Changes to a nanobody against a HIT family hydrolase

The target is a HIT family diadenosine tetraphosphate hydrolase from Actinomycetes.

Target sequence: MSESETGRDTEGPGGTNGTESASETLFERIIAREIPADIVYETDTTLAFRDISPQASTHVLVVPKARHRTVADLAAADPGLLAEVVATAAKVAELEGLHDGYRIVFNTGPDAGQTVFHVHAHVLGGEQLGHFGRSSQ

Starting nanobody, numbered sequentially along the chain: QVQLVESGGGLVQPGGRLRLSCAASGFLSSLDVVQWYRQSPGTERELVAAIWIESGKADYGDSVKGRFTISRDNAKTTVYLEMNSLKPEDTATYYCSAWRGDDLYWGRGTQVTVSS

Computed backbone of the complex, before any changes:
Amino acid sequence: MSESETGRDTEGPGGTNGTESASETLFERIIAREIPADIVYETDTTLAFRDISPQASTHVLVVPKARHRTVADLAAADPGLLAEVVATAAKVAELEGLHDGYRIVFNTGPDAGQTVFHVHAHVLGGEQLGHFGRSSQ
Amino acid sequence: QVQLVESGGGLVQPGGRLRLSCAASGFLSSLDVVQWYRQSPGTERELVAAIWIESGKADYGDSVKGRFTISRDNAKTTVYLEMNSLKPEDTATYYCSAWRGDDLYWGRGTQVTVSS
Repeated sequence: MSESETGRDTEGPGGTNGTESASETLFERIIAREIPADIVYETDTTLAFRDISPQASTHVLVVPKARHRTVADLAAADPGLLAEVVATAAKVAELEGLHDGYRIVFNTGPDAGQTVFHVHAHVLGGEQLGHFGRSSQ
Repeated sequence: QVQLVESGGGLVQPGGRLRLSCAASGFLSSLDVVQWYRQSPGTERELVAAIWIESGKADYGDSVKGRFTISRDNAKTTVYLEMNSLKPEDTATYYCSAWRGDDLYWGRGTQVTVSS
């Protein structure tokens, strides 16, 4: 059975199937330190790193090291790990000095802006955040 | 569908330089991050450099830091790897790869050989 229709796992000319896990996510590569990121905090089961295109004065992504596609999937499969992700997000907020408030956001699906299907919590803060609900762009 | 094509490899003397190119068949602006990897026979693939396309933020493997520079052109169609002060241990097949969301693309590789 073919694992990819999108050019994922397209081997190099030397026949290298170097990505032994064709299904690895971008965030799994960051966890493995194969793609650079500004790591803020790490536990045995979670990693926190700065978003490369921040949308607030503090914008940190918190991911479980075990892959789950969405927060709903994670909640169903491993609620304890979801709790750990949220706990790491709160710890990041503390480390970032967000004592006057912060927002934890899980985007699910393309309409919510999810492009990497490896669950991640956005920790946003460090300024007055706007209200949400109606997309303005 | 994104296709990546590397070019610029070749034979060079120690201390020399080369510039590798990775051309994308679409626009780089649809890609999140582009990376260069290298692999010598009998070794595991080694990260050389990475660049986040939107911000231009780059990082490097320890073995090449200070000698190699990754960049992207203004048209956002090509990523470059400028390789300076080349050493025999830089001899490898160099591969370009790129992420777009969950999709990972690989180029076919270009050979770099550093020998006197």

All structures and effects on binding here come from computation, not from experiment.

1. Predicted binding drops when the nanobody's glutamate 54 is changed to arginine. Glu54 sits in CDR2 and only grazes the target's Ser53. The variant cannot be placed on the target with confidence, and such a light original contact does not explain why, although arginine does both lengthen the side chain and reverse its charge. The starting sequence remains the working design.

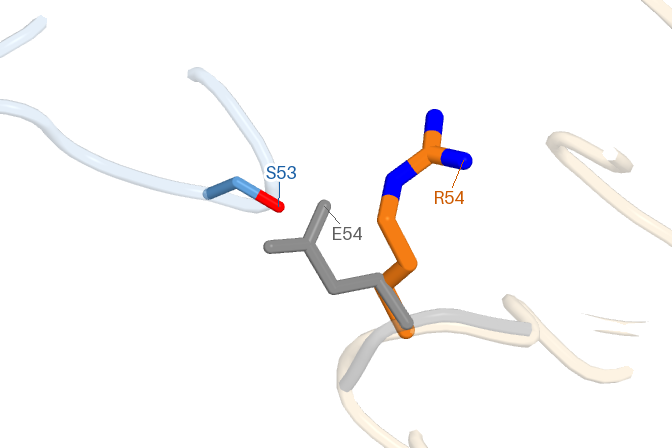
Glutamate 54 to arginine beside the target's Ser53, with the old side chain in gray, the new one in orange and the target in blue. The close-ups each come from a single predicted structure, whose polar contacts are dashed; only those that persist from model to model count as bonds in the text.

2. Changing tryptophan 52 to tyrosine and lysine 57 to valine, both in CDR2, has a strongly unfavorable predicted effect. Trp52 lies against the target's Leu26, Ile30 and Ile52, and Lys57 also leans on Ile52. No reliable complex emerges for the variant. The smaller side chains probably cover this hydrophobic patch less well, but their separate effects are unknown. Neither is kept.

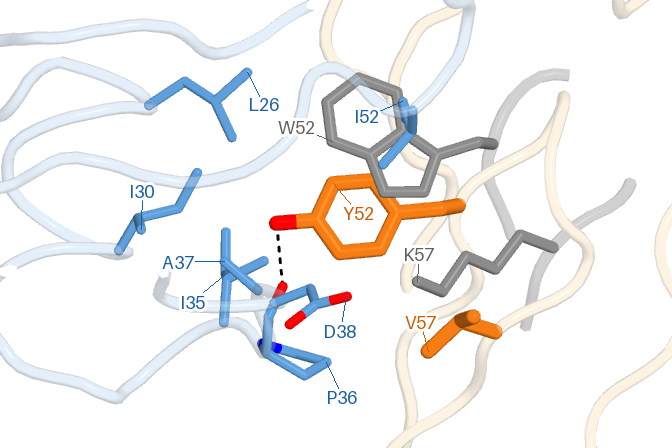
Tryptophan 52 to tyrosine and lysine 57 to valine, with target residues including Leu26, Ile30, Pro36 and Ile52.

3. The glycine 101 to isoleucine variant is one to drop, as it is predicted to bind far worse. Gly101, in CDR3, brushes the target's Leu26, Thr115 and Val116. With isoleucine the binding geometry becomes uncertain. A bulky, branched side chain may not fit here, or it may restrict a loop shape that glycine allows.

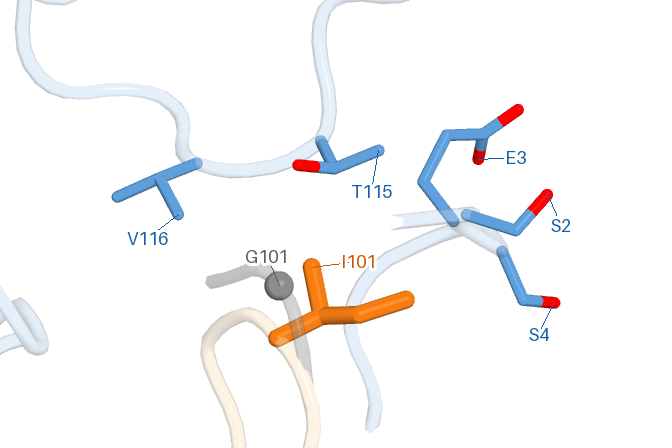
Glycine 101 to isoleucine, with target residues including Thr115 and Val116.

4. With glycine 101 changed to serine, predicted binding stays about level. Ser101 rests against the target's Thr115, and the nanobody's Trp52 gains a hydrogen bond to the backbone of target Pro36. So glycine seems dispensable, and bulk or branching is the likelier problem with isoleucine. The added contacts bring no clear gain, and the working design keeps Gly101.

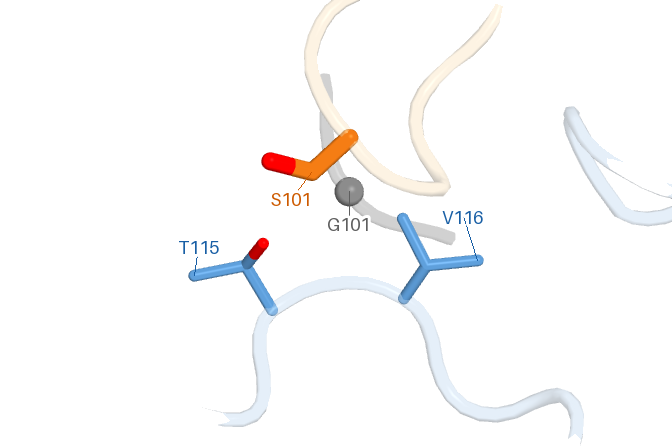
Glycine 101 to serine next to the target's Thr115 and Val116.

5. For tryptophan 99 to histidine, the computed effect on binding is unfavorable. This CDR3 tryptophan spreads across the target's Glu24, Thr25, Leu26, Arg29 and Ile35, bridging a helix and its neighboring loops. The histidine variant has no dependable placement, plausibly because its smaller, more polar ring cannot span that surface. Trp99 stays.

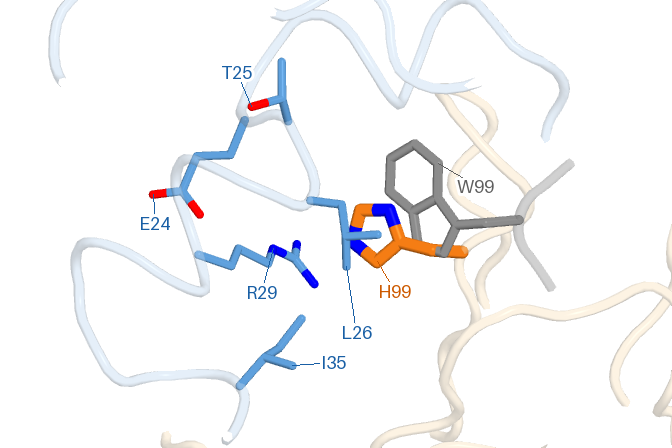
Tryptophan 99 to histidine among the target's Glu24, Thr25, Leu26, Arg29 and Ile35.

6. The aspartate 102 to glutamate variant is set aside, with much weaker predicted binding. Asp102, in CDR3, sits against the target's Phe117 and hydrogen bonds to its backbone. Glutamate preserves the charge, yet gives no trustworthy complex. Hydrogen bonds are sensitive to distance and angle, so one extra methylene may be enough to put the carboxylate out of position.

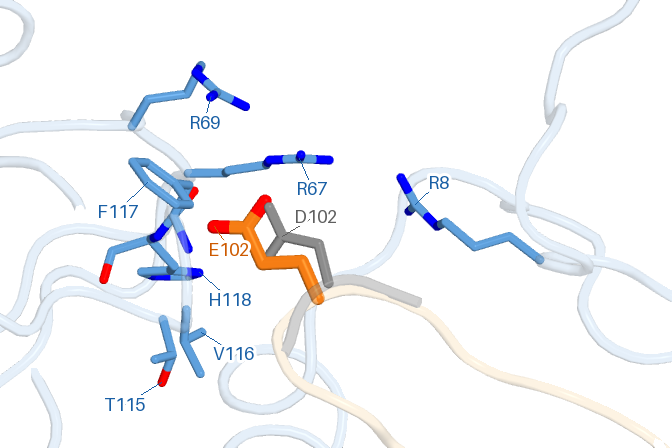
Aspartate 102 to glutamate, overlaid on the working design's pose near the target's Thr115, Val116 and Phe117.

7. Given glutamate 54 to asparagine together with tryptophan 99 to aspartate, modelled binding falls steeply. The variant's position on the target is unresolved. Glu54 only skims target Ser53, whereas Trp99 covers a broad surface that includes target Leu26 and Ile35. That makes the small, charged aspartate the natural suspect, though this pair alone cannot establish it. Both changes are discarded.

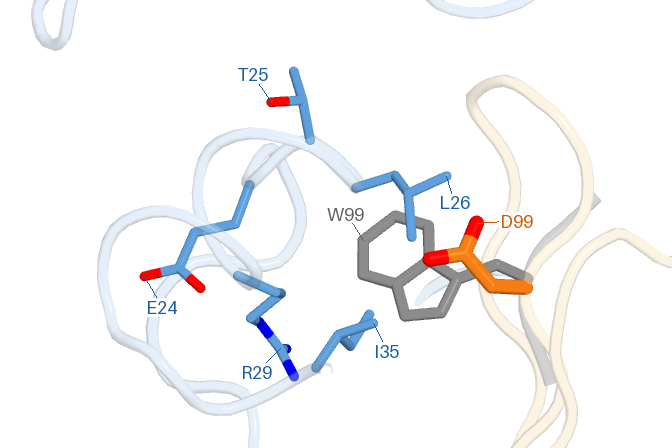
Tryptophan 99 to aspartate, overlaid on the working design's pose by the target's Glu24, Thr25, Leu26, Arg29 and Ile35.

8. Serine 55 to asparagine comes out as strongly favorable for predicted binding. In CDR2, Ser55 hardly reaches the target's Ile52, while the longer asparagine settles against it. Elsewhere on the nanobody, Val33 picks up target Leu26, Tyr37 hydrogen bonds to target Glu34, and Trp52 hydrogen bonds to the backbone of target Pro36, although Ala50 eases off that proline. The gain may therefore reflect better seating of the whole binding face. Asn55 joins the working design.

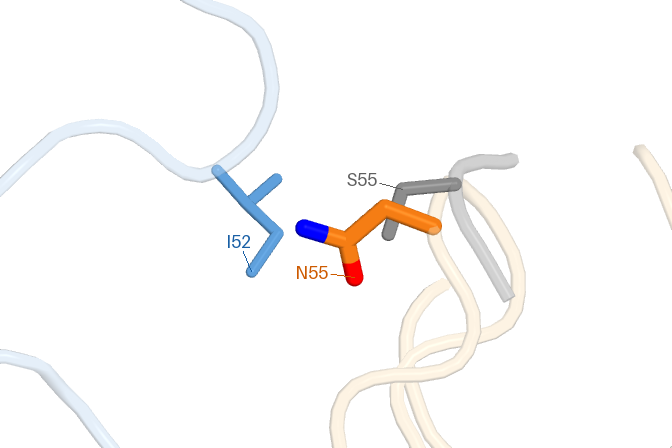
Serine 55 to asparagine beside the target's Ile52.

9. The variant with valine 33 to leucine and tryptophan 99 to phenylalanine is rejected, since it is expected to bind far worse. In CDR1, Val33 touches the target's Leu26 and Ile35, but leucine holds only Ile35. Phe99 retains target Leu26 and Arg29 while giving up Glu24, Thr25 and Ile35. The nanobody's Gln35, Tyr37 and Leu47 also lose their hold on target Glu34. Both swaps preserve hydrophobic character, which suggests that shape matters too, though the blame cannot be divided.

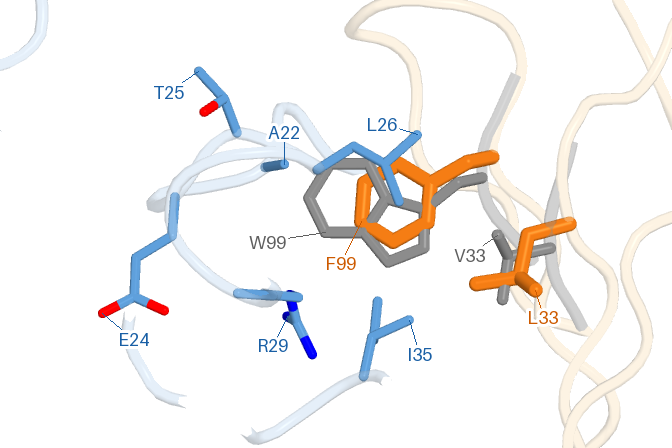
Valine 33 to leucine and tryptophan 99 to phenylalanine, with target residues including Leu26, Arg29 and Ile35.

10. Changing alanine 58 to threonine sends predicted binding sharply down. Ala58, in CDR2, makes glancing contact with the target's Pro36, and threonine finds no lasting partner. Nanobody residues Val33, Tyr37 and Lys57 lose contacts with target Leu26, Glu34 and Pro36, respectively, despite a new backbone hydrogen bond between the nanobody's Trp106 and target Gly18. The branched side chain may disturb how its neighbors sit. Ala58 is retained.

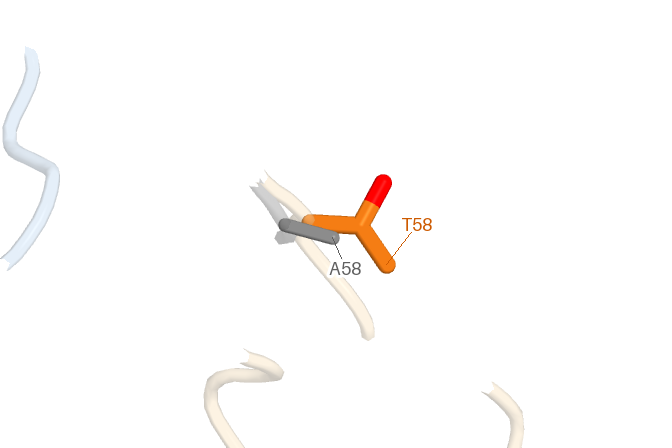
Alanine 58 to threonine, with no target residue near enough to be drawn.

11. Tryptophan 99 to aspartate, now on its own, is computed to be very unfavorable for binding. It removes the ring that covers the target's Glu24, Thr25, Leu26, Arg29 and Ile35, and no convincing complex results. The aspartate is thus damaging without any change at position 54. Read alongside histidine, this points to a need for a large, mostly nonpolar surface, and Trp99 remains.

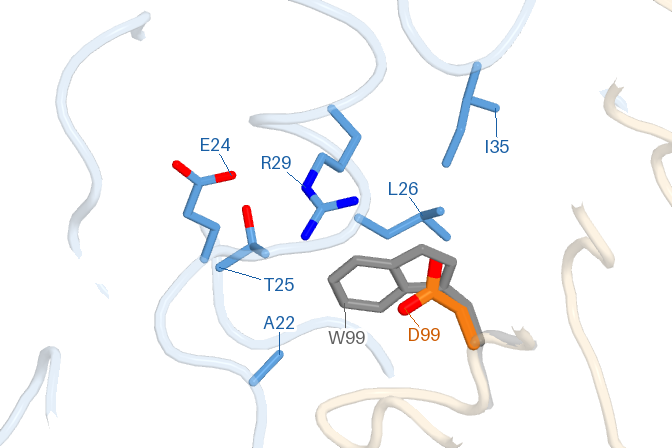
Tryptophan 99 to aspartate, superimposed on the working design's pose with target residues including Leu26, Arg29 and Ile35.

12. The tyrosine 105 to asparagine variant is a keeper, predicted to bind the target better. Neither side chain at this CDR3 position makes a persistent contact with the target, so direct contacts do not explain the gain. The nanobody does shift on the target, which may mean an indirect effect through the loop's shape. The working design now carries Asn55 and Asn105.

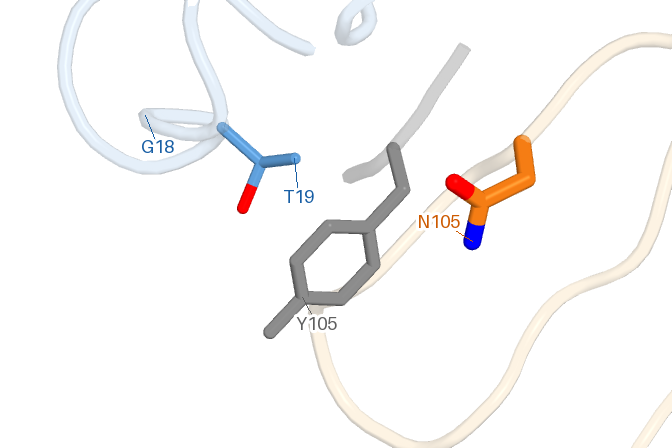
Tyrosine 105 to asparagine, with the target's Gly18 and Thr19.

13. With lysine 57 to tryptophan and aspartate 59 to phenylalanine, expected binding drops a long way. In CDR2, Trp57 keeps the lysine's contacts with target Pro36 and Ala37 and adds Asp38 and Ile52, while Phe59 stays on Pro36 as the aspartate does. The nanobody moves, bringing its Gln1 to target Thr19 and its Glu54 to target Ser53. However, its Gln35 and Tyr37 lose hydrogen bonds to target Arg29, and Gln35 loses another to the backbone of target Glu34. The extra packing apparently fails to compensate, and neither change is kept.

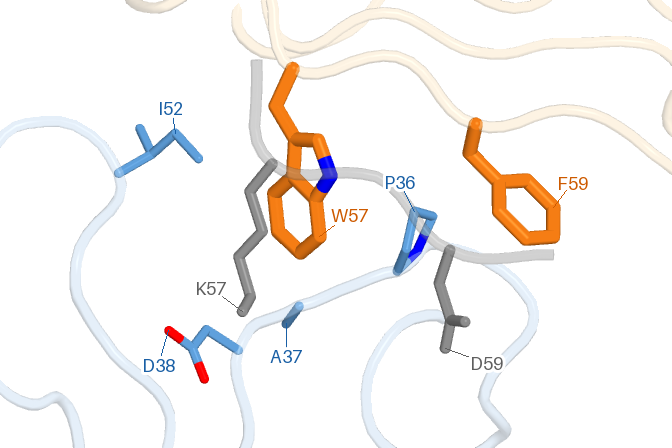
Lysine 57 to tryptophan and aspartate 59 to phenylalanine by the target's Pro36, Ala37, Asp38 and Ile52.

14. Reverting asparagine 55 to serine has a strongly unfavorable effect on modelled binding. Asn55 lies against the target's Ile52, and the shorter serine makes no consistent contact. This mirrors step 8 and suggests that the extra reach still matters with Asn105 present. The working design keeps Asn55.

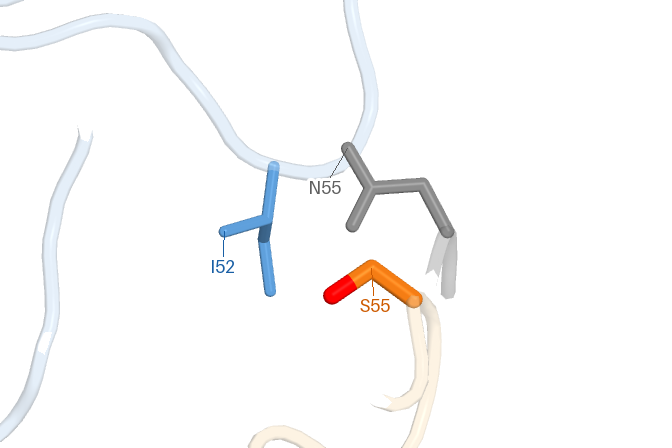
Asparagine 55 to serine beside the target's Ile52.

15. The alanine 50 to isoleucine variant is dropped, with far poorer predicted binding. Ala50, in CDR2, lightly meets the target's Glu34, Ile35 and Pro36. Isoleucine presses on Pro36 and the nanobody shifts, its Glu54, Asn55 and Trp99 gaining contacts with target Ser53, Ile52 and Ile35, respectively. Meanwhile its Val33 leaves target Ile35, and its Gln35 loses hydrogen bonds to target Arg29 and the Glu34 backbone. The larger side chain may act as a wedge.

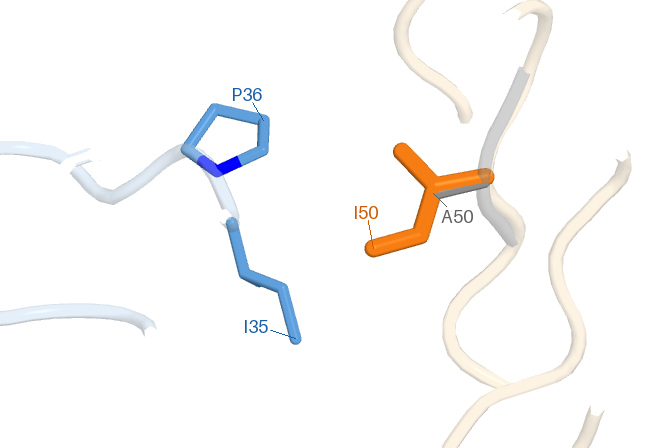
Alanine 50 to isoleucine near the target's Ile35 and Pro36, with the earlier nanobody overlaid on the new pose.

16. Given glutamate 54 to valine and leucine 104 to arginine, predicted binding rises. Val54 trades a faint contact with target Ser53 for hydrophobic packing against Ile52. In CDR3, Leu104 only grazes target Arg29, whereas Arg104 forms a salt bridge with target Glu24. There are likely costs: Arg104 lies near the like charge of Arg29, and as the nanobody shifts, its Gln35 and Tyr37 lose their hydrogen bonds to that residue. Either change or both could supply the net gain, and both enter the working design.

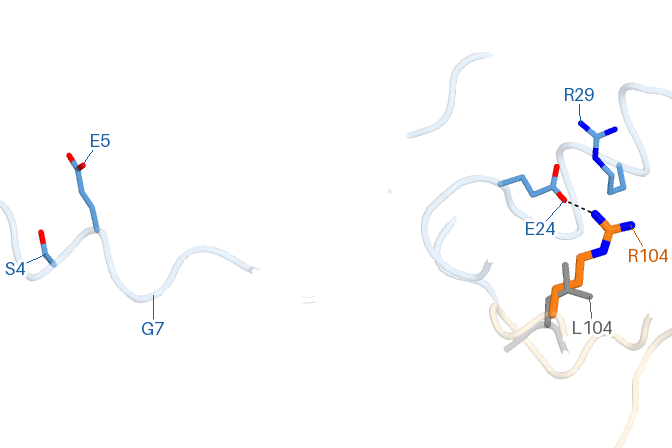
Leucine 104 to arginine, with target residues including Glu24 and Arg29.

17. For aspartate 102 to valine, the predicted effect on binding is severely unfavorable. Asp102 now nestles against the target's Val116 and Phe117, hydrogen bonds to the Phe117 backbone, and pairs its own backbone with that of target Thr115. The valine variant cannot be positioned reliably. Its side chain accepts no hydrogen bonds, which may be why it is a poor substitute despite the hydrophobic neighbors. Asp102 stays.

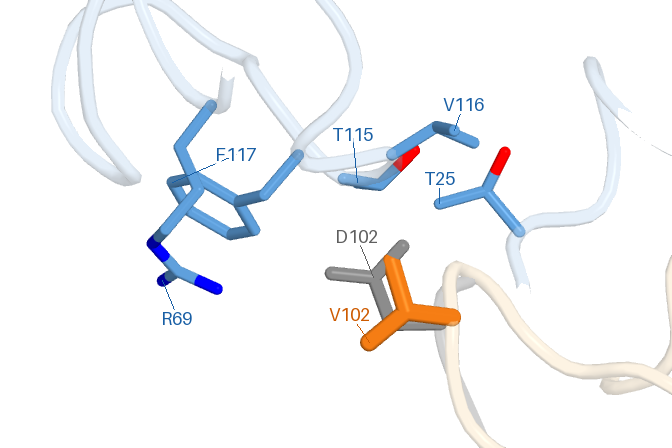
Aspartate 102 to valine, overlaid on the working design's pose near the target's Thr115, Val116 and Phe117.

18. The aspartate 102 to tyrosine variant is discarded, as it is computed to bind far worse. Where aspartate fits along the target's Thr115 to Phe117, tyrosine gives no well-defined complex. Since a longer acid, a branched hydrophobe and an aromatic all fare badly, the site seems to need both the short reach and the carboxylate of aspartate.

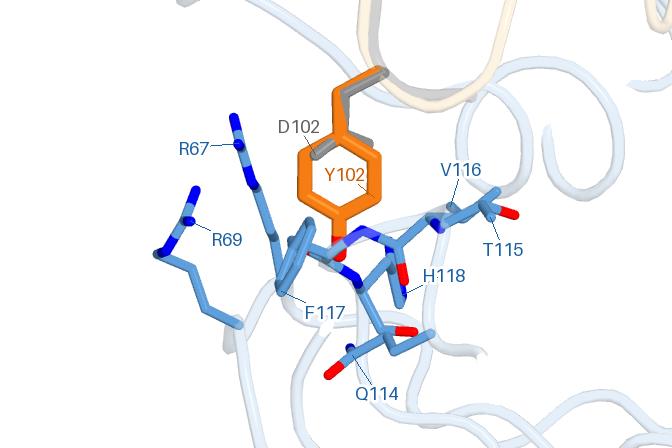
Aspartate 102 to tyrosine, superimposed on the working design's pose with target residues including Gln114 through His118.

The best design overall comes from step 16 and is predicted to bind far better than the start, with a confidently modelled interface. It carries glutamate 54 to valine, serine 55 to asparagine, leucine 104 to arginine and tyrosine 105 to asparagine.

Final sequence: QVQLVESGGGLVQPGGRLRLSCAASGFLSSLDVVQWYRQSPGTERELVAAIWIVNGKADYGDSVKGRFTISRDNAKTTVYLEMNSLKPEDTATYYCSAWRGDDRNWGRGTQVTVSS

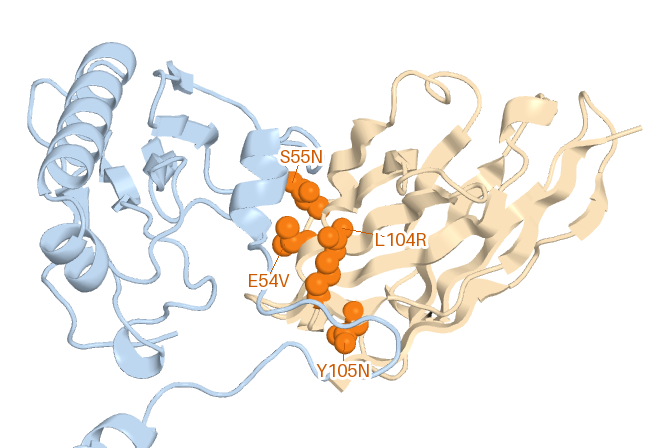
The whole final complex, with the target in pale blue, the nanobody in pale orange and the side chains that differ from the start as orange spheres.

For this target, the predictions favor a binder built around two broad aromatic rings and one short acid. Trp52 covers the target's hydrophobic Leu26, Ile30, Ile35, Pro36 and Ile52, though it is only ever replaced as part of a pair. Trp99 lies across the target's Glu24, Thr25, Leu26 and Arg29, and Asp102 engages the target backbone at Thr115 and Phe117.

Around that core, the clearest predicted gain is Asn55, which reaches target Ile52. Val54 against the same isoleucine and Arg104 opposite target Glu24 are favored as a pair, and Asn105 helps without a steady contact. The nanobody's Gln35 and Tyr37 hydrogen bond to target Glu34, and several poor variants lose one or both of these bonds, so they look worth preserving. Lys57 adds a salt bridge to target Asp38.

The predictions argue against small or polar replacements for Trp99, against glutamate, valine or tyrosine at 102, and against branched side chains at the nanobody's small positions 50, 58 and 101. Added bulk can make new contacts and still lower predicted binding, so judge each change by what the rest of the interface gives up.